Client: A phenylalanine, next to a proline on a helix, stands out in this site on a response regulator transcription factor from Adlercreutzia. I have a nanobody aimed at it.

Target: LPVRVPLEARCAALAEPFVLSPREAEILVYLARGFSHTYIAKDLVLSVSTVRTHVRNIYRKLGIGKREELIHLVVEE

Starting nanobody: DVQLQASGGGSVQAGGSLRLSCVASQNVLSFYLMGWYRQVPGSQRERVALITRRNPDYAGSVEGRFTISRDNAKNSIYLQMNNLKPEDSAVYYCRAFRGRDYWGQGTQVTVSS

Co-folded model of the target and the binder:
Amino acid sequence: LPVRVPLEARCAALAEPFVLSPREAEILVYLARGFSHTYIAKDLVLSVSTVRTHVRNIYRKLGIGKREELIHLVVEE
Amino acid sequence: DVQLQASGGGSVQAGGSLRLSCVASQNVLSFYLMGWYRQVPGSQRERVALITRRNPDYAGSVEGRFTISRDNAKNSIYLQMNNLKPEDSAVYYCRAFRGRDYWGQGTQVTVSS
Repeated sequence: LPVRVPLEARCAALAEPFVLSPREAEILVYLARGFSHTYIAKDLVLSVSTVRTHVRNIYRKLGIGKREELIHLVVEE
Repeated sequence: DVQLQASGGGSVQAGGSLRLSCVASQNVLSFYLMGWYRQVPGSQRERVALITRRNPDYAGSVEGRFTISRDNAKNSIYLQMNNLKPEDSAVYYCRAFRGRDYWGQGTQVTVSS
């Protein structure tokens, strides 16, 4: 049977190679799960504009421009 | 499997230049990240330069002096190192990331005063 790596672990494995801050790595998990910026802001007790800035920085560091690319990076081997 | 072969190291005087090459056994565009790290004995590997599918990134200590580039036709990345300093002396390693890390064997760079 195939062994599946949990989504959280896949996201965590990106932090060091892509030089993500701890907060960016945390938000990455929310993005990979499909949560909205508003939800992330509420759950992490941040402003929506702060979340938006983190998401932009995450995308820049990962070298992606859209969510399709994020999913490929996180879930594909 | 994925194999990375680094080459181009050597000895140079301070102020000199070297160009490192890393040849991958697979298409370099298939990796989400490639890059160069360096290590002196007794220390952890430190990031030197990275290249994603869209943009390069440099450690502050080398910015303006080093340039990372990709040659898709040769399945290679390069590190052009200019204005070398003694503190740049290290073993340089090529790294590629796609779901997991792949590391090449190192190439020694020695910069004398």

Consultant: That is target Phe18, numbering each chain sequentially rather than by an antibody scheme. All structures and outcomes here are computed, with no experimental confirmation. Each step mutates the template, meaning the best nanobody so far.

Client: Summarise the predicted effect of Y32D with G99Y.

Consultant: Enhanced binding, so this becomes the template. In CDR1, Asp32 still touches target Leu73 but loses the tyrosine's hydrogen bond to the His72 backbone. In CDR3, Gly99 has no steady contact, whereas Tyr99 lies against target Arg10, Leu73, Val75 and Glu76 and hydrogen-bonds to the His72 and Val75 backbones. That plausibly outweighs lost contacts with target Val19 and Gly63, though neither mutation is isolated.

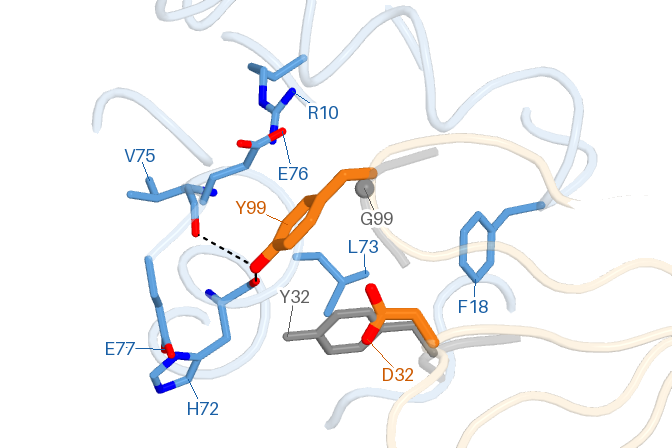
G99Y and Y32D near target His72, Leu73 and Val75, with old side chains gray, new ones orange and target residues blue. Throughout, dashed lines are the polar contacts of just the one model drawn; only those that persist from model to model count as bonds in the text.

Client: Which way do T52Q, R54K, F97W and Y99D push predicted binding?

Consultant: Sharply downward, with no reliable pose. In the template, CDR2's Thr52 touches target Phe18 and Leu62, Arg54 pairs with target Glu69, and CDR3's Phe97 covers target Leu14, Pro17 and Phe18. All these change along with Tyr99, so the cause is unclear.

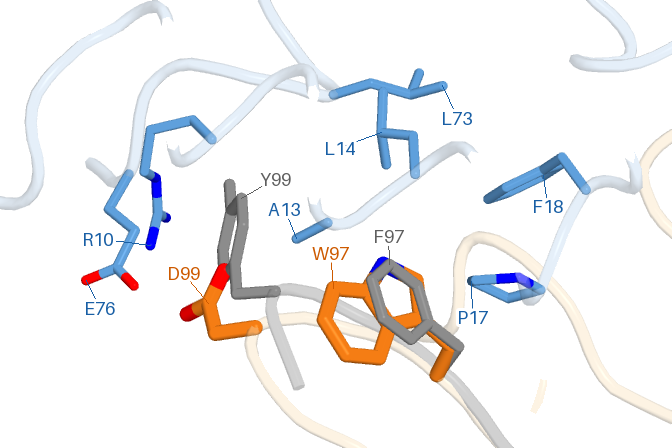
F97W and Y99D, overlaid on the earlier pose, near target Phe18 and Glu76.

Client: Are L33F, L50V, T52I and Y99Q together predicted to bind better or worse?

Consultant: Much worse, and the binder cannot be placed confidently. Its Leu33 and Thr52 normally meet target Phe18, while Leu50 only grazes target Pro17 and Val19. Reshaping that cluster or losing the Tyr99 ring could be responsible.

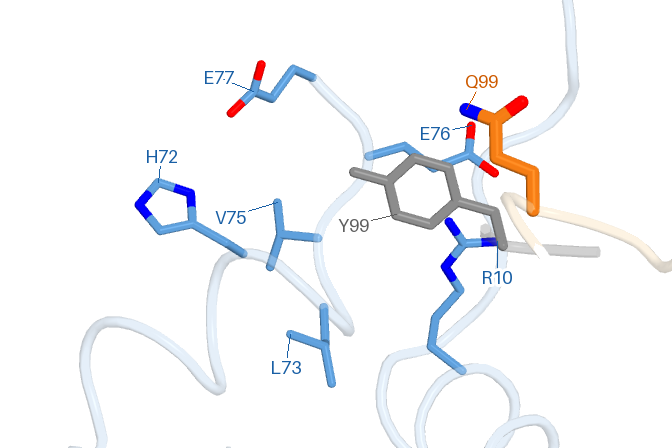
Y99Q, overlaid on the earlier pose, near target His72 and Val75.

Client: What is the predicted consequence of F97Y?

Consultant: Enhanced binding, and the template takes it. Either ring rests on target Leu14, Pro17 and Phe18, a nonpolar patch suited to aromatics. Binder Arg100 gains a salt bridge to target Glu76, perhaps through a loop adjustment, but no new contact explains the hydroxyl's benefit directly.

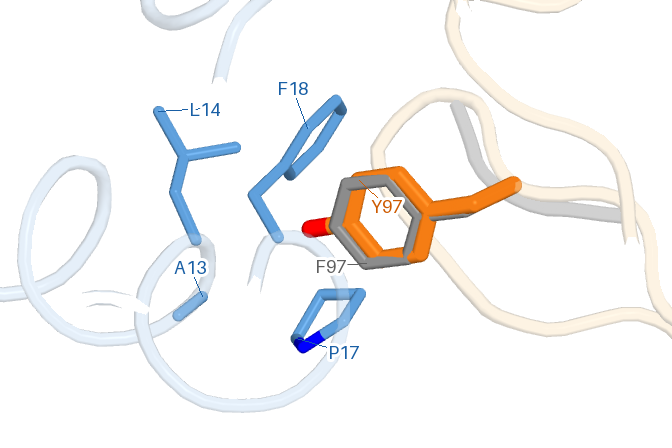
F97Y beside target Leu14, Pro17 and Phe18.

Client: Where do L50I, R54K, Y97F and Y99E move predicted binding?

Consultant: Far downward, leaving no trustworthy pose. The previous gain is reversed, Arg54 loses its branched charged tip, and an acid replaces Tyr99 near target Glu76. Repulsion there is possible but unproven.

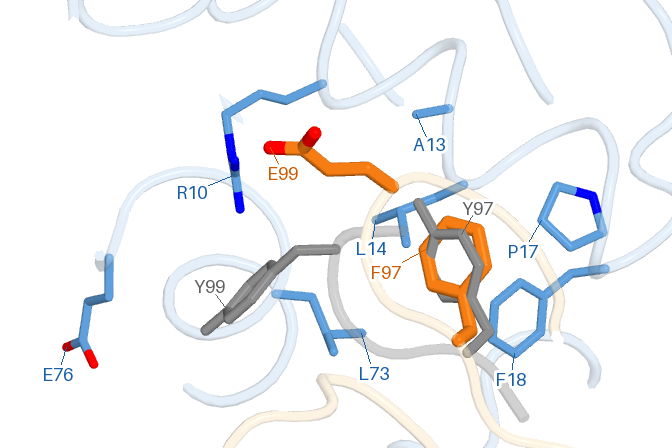
Y97F and Y99E near target Phe18 and Glu76.

Client: Does D57E come out better or worse?

Consultant: Neither; predicted binding is about equal, so the template keeps Asp57. This CDR2 aspartate has no steady contact. The longer glutamate reaches target Arg60, but exposed salt bridges often gain little over contact with water.

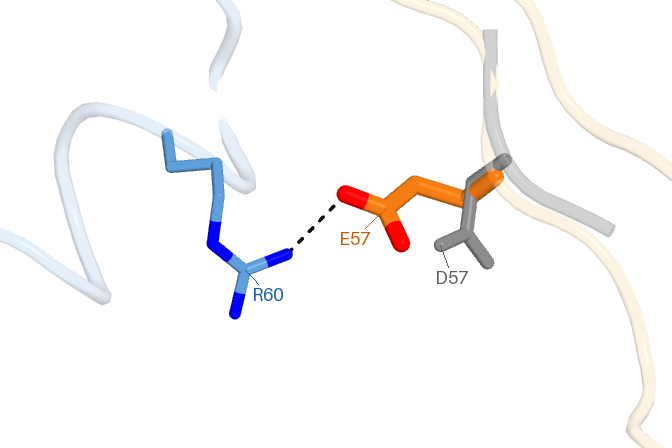
D57E beside target Arg60.

Client: Summarise the prediction for V28I, L33V, T52V and Y97F.

Consultant: Greatly reduced binding, without a dependable pose. Binder Val28 has no steady contact, but the other three all touch target Phe18. Shortening Leu33 and removing two hydroxyls may spoil that fit.

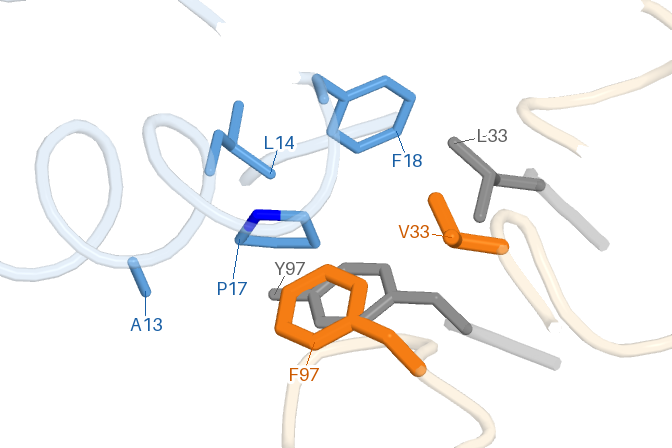
Y97F and L33V near target Pro17 and Phe18.

Client: In which direction does N55L push predicted binding?

Consultant: Steeply downward, and the pose becomes uncertain. CDR2's Asn55 hydrogen-bonds to the backbone of target Arg60. Leucine is similar in size but its side chain cannot do that, suggesting that the polar amide matters.

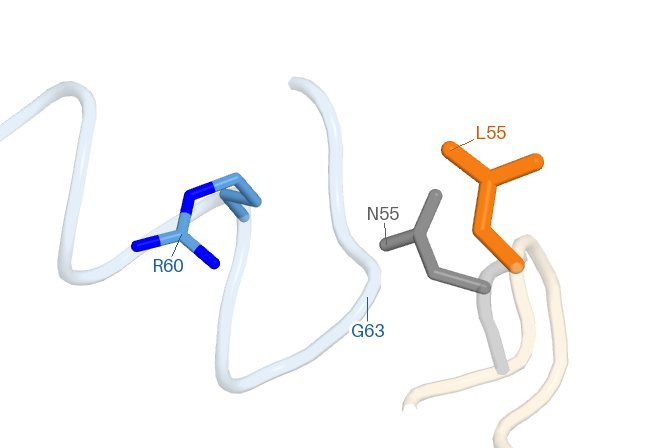
N55L near target Arg60 and Gly63.

Client: Tell me whether T52R is expected to help or hurt.

Consultant: It hurts badly, with no convincing pose. Binder Thr52 nestles against target Phe18, Leu62 and Gly63. Arginine is probably too long for that space, and brings positive charge near target Lys61.

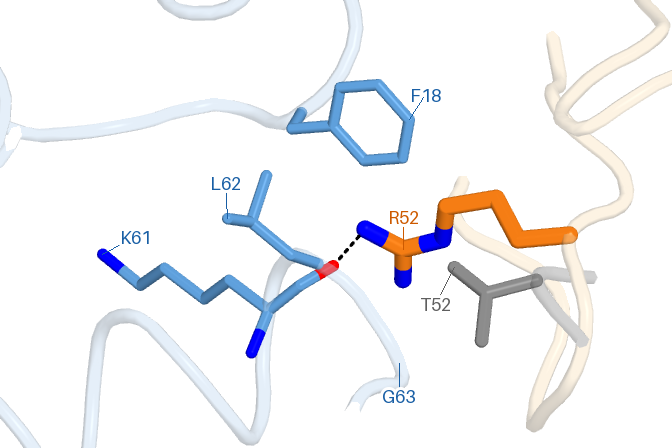
T52R near target Phe18, Lys61, Leu62 and Gly63.

Client: What is predicted for L33F, R53K, Y97F and Y99V?

Consultant: Much weaker binding, with no settled placement. Binder Arg53 only brushes target Gly63, so I suspect the others more: extra bulk against target Phe18, the lost hydroxyl at 97, or a valine unable to replace Tyr99's hydrogen bonding.

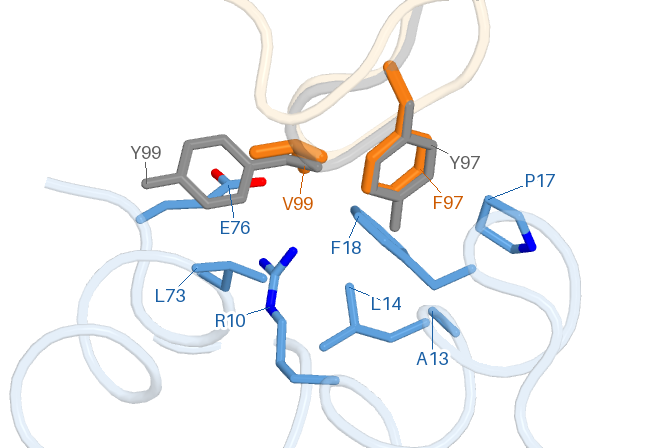
Y99V and Y97F, overlaid on the earlier pose, near target Phe18 and Leu73.

Client: Which way does the prediction go with T52Y and Y97T?

Consultant: Far downward, and no pose is credible. A ring enters the binder's snug position 52 while another leaves target Leu14, Pro17 and Phe18. Crowding and lost coverage could both contribute.

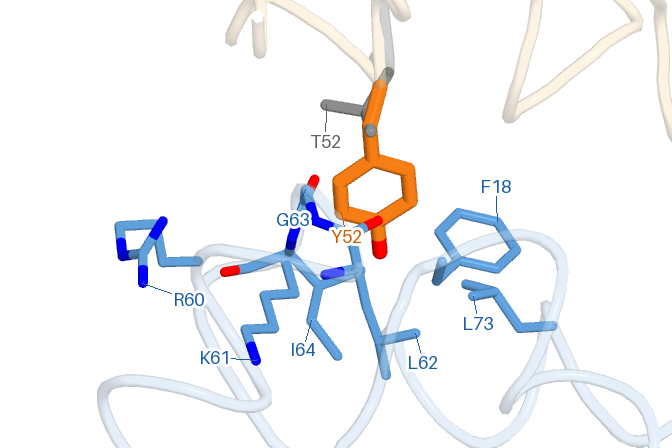
T52Y, overlaid on the earlier pose, near target Phe18, Leu62 and Gly63.

Client: Better or worse with V28I, D32Y, D57E and Y97F?

Consultant: Much worse in the prediction, although a pose remains. Binder Ile28 makes no steady contact, Tyr32 regains the target's His72 backbone, Glu57 pairs with target Arg60, and Phe97 covers the usual patch. However, binder Asn55 loses its bond to Arg60, and binder Arg100 its bridge to Glu76. New contacts at mutated positions can evidently accompany losses elsewhere.

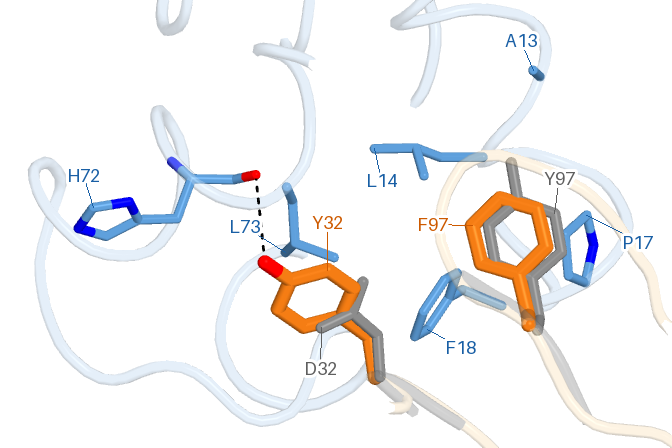
Y97F and D32Y near target Phe18, His72 and Leu73.

Client: Sum up the computed effect of L33Y, T52H, R54H and Y97E.

Consultant: Severely reduced binding, with no clear pose. Larger rings replace two binder residues touching target Phe18, an acid faces the nonpolar patch, and histidine is poorly suited to Arg54's bridge with target Glu69. Any of these might suffice.

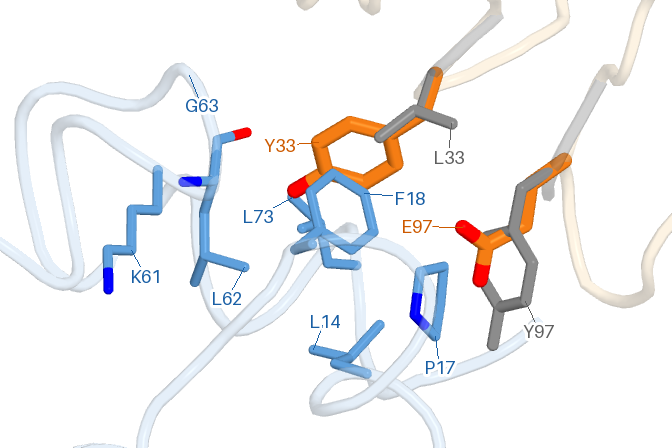
Y97E and L33Y, overlaid on the earlier pose, near target Pro17 and Phe18.

Client: Where does Y97V alone send predicted binding?

Consultant: A long way down, again without a reliable pose. Valine is nonpolar but probably too short to span target Leu14, Pro17 and Phe18 as the ring does.

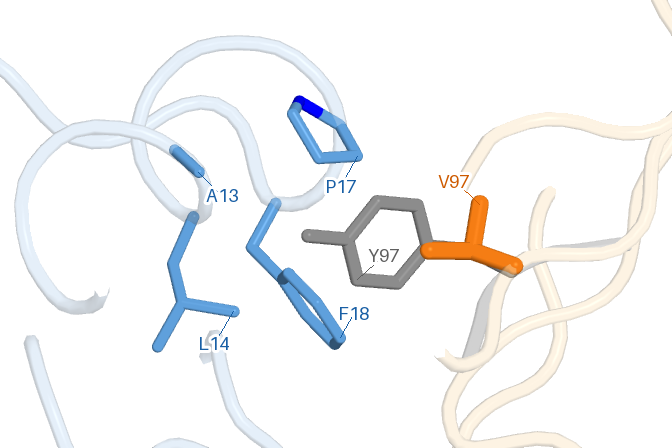
Y97V, overlaid on the earlier pose, near target Leu14, Pro17 and Phe18.

Client: Do L29S, T52N, P56I and D57E leave predicted binding better or worse?

Consultant: Better, and all four enter the template. Binder positions 29 and 56 have no steady contact before or after. Asn52 gives up threonine's contacts with target Phe18 and Leu62, keeps Gly63, and hydrogen-bonds to the Arg60 and Lys61 backbones. Glu57 bridges to target Arg60, but changes little alone. That points toward Asn52, though effects of 29 and 56 on loop shape remain possible.

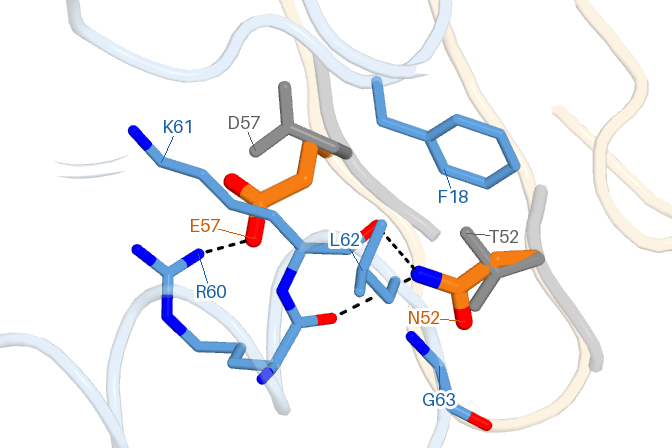
T52N and D57E near target Arg60, Lys61 and Gly63.

Client: What is the expected consequence of D32L with Y99I?

Consultant: Greatly reduced binding, though still with a pose. Binder Leu32 touches target Phe18 and Leu73 just as aspartate does. Ile99 touches only target Glu77, giving up contact with Val75 and Glu76 and both backbone hydrogen bonds, which is the likelier cause.

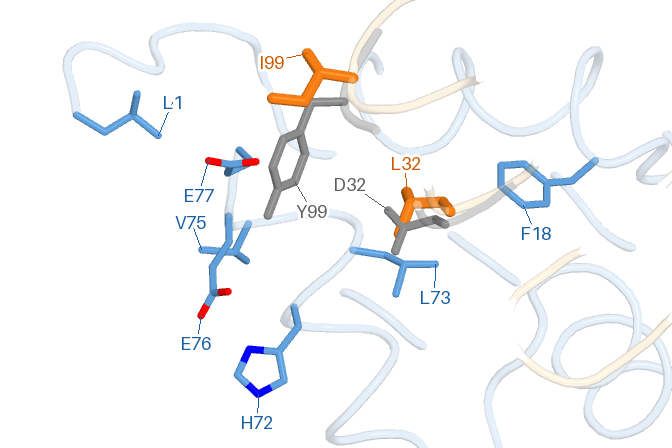
Y99I and D32L near target Phe18, His72, Val75 and Glu77.

Client: Which direction is predicted for N55F, E57V, Y97K and D101K?

Consultant: Sharply downward, with the placement uncertain. Replacing binder Asp101 could relieve repulsion from target Glu16, but any benefit is hidden: the side chains at 55 and 57 can no longer bond to target Arg60, and a charge replaces the ring at 97.

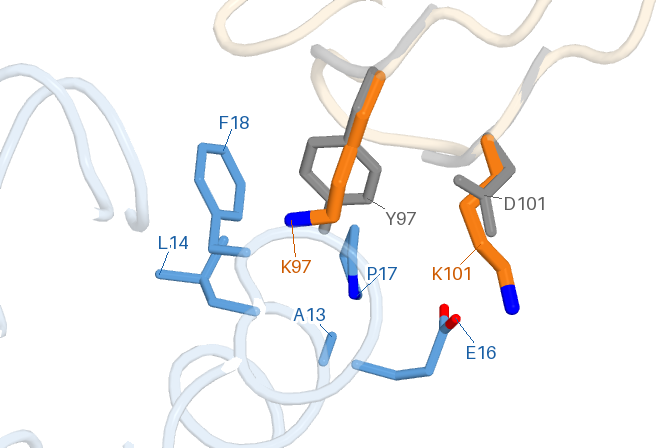
Y97K and D101K, overlaid on the earlier pose, near target Glu16 and Phe18.

Client: Tell me how L33G, R54K, R95L and Y97F fare.

Consultant: Far worse by prediction, with no dependable pose. Glycine removes the side chain touching target Pro17 and Phe18, and leucine cannot make binder Arg95's salt bridge to target Glu16. The changes at 54 and 97 further blur the cause.

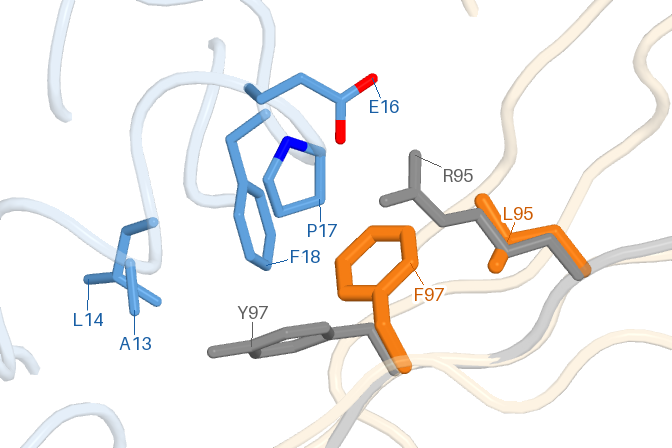
Y97F and R95L, overlaid on the earlier pose, near target Glu16, Pro17 and Phe18.

Client: Which design is best overall?

Consultant: The template carrying L29S, Y32D, T52N, P56I, D57E, F97Y and G99Y. Its modelled interface is confident, and its predicted binding is far better than the start's.

Final nanobody: DVQLQASGGGSVQAGGSLRLSCVASQNVSSFDLMGWYRQVPGSQRERVALINRRNIEYAGSVEGRFTISRDNAKNSIYLQMNNLKPEDSAVYYCRAYRYRDYWGQGTQVTVSS

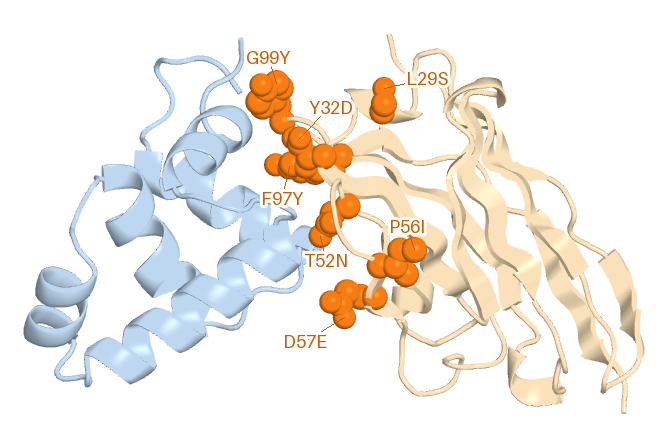
The final complex, with the target pale blue, the binder pale orange and side chains differing from the start as orange spheres.

Client: So what does this target want?

Consultant: The predictions favor an aromatic at binder 97, preferably tyrosine, over target Leu14, Pro17 and Phe18, with Leu33 alongside. They favor tyrosine at 99, bonding to the target's His72 and Val75 backbones, and small polar side chains at 52 and 55, where asparagines engage the backbone around target Arg60 and Lys61. Binder Arg54 and Arg95 complement target Glu69 and Glu16, though neither is tested alone, while Glu57's bridge seems optional. They disfavor a long or bulky residue at 52, a nonpolar one at 55, and giving up the ring at 97 or 99.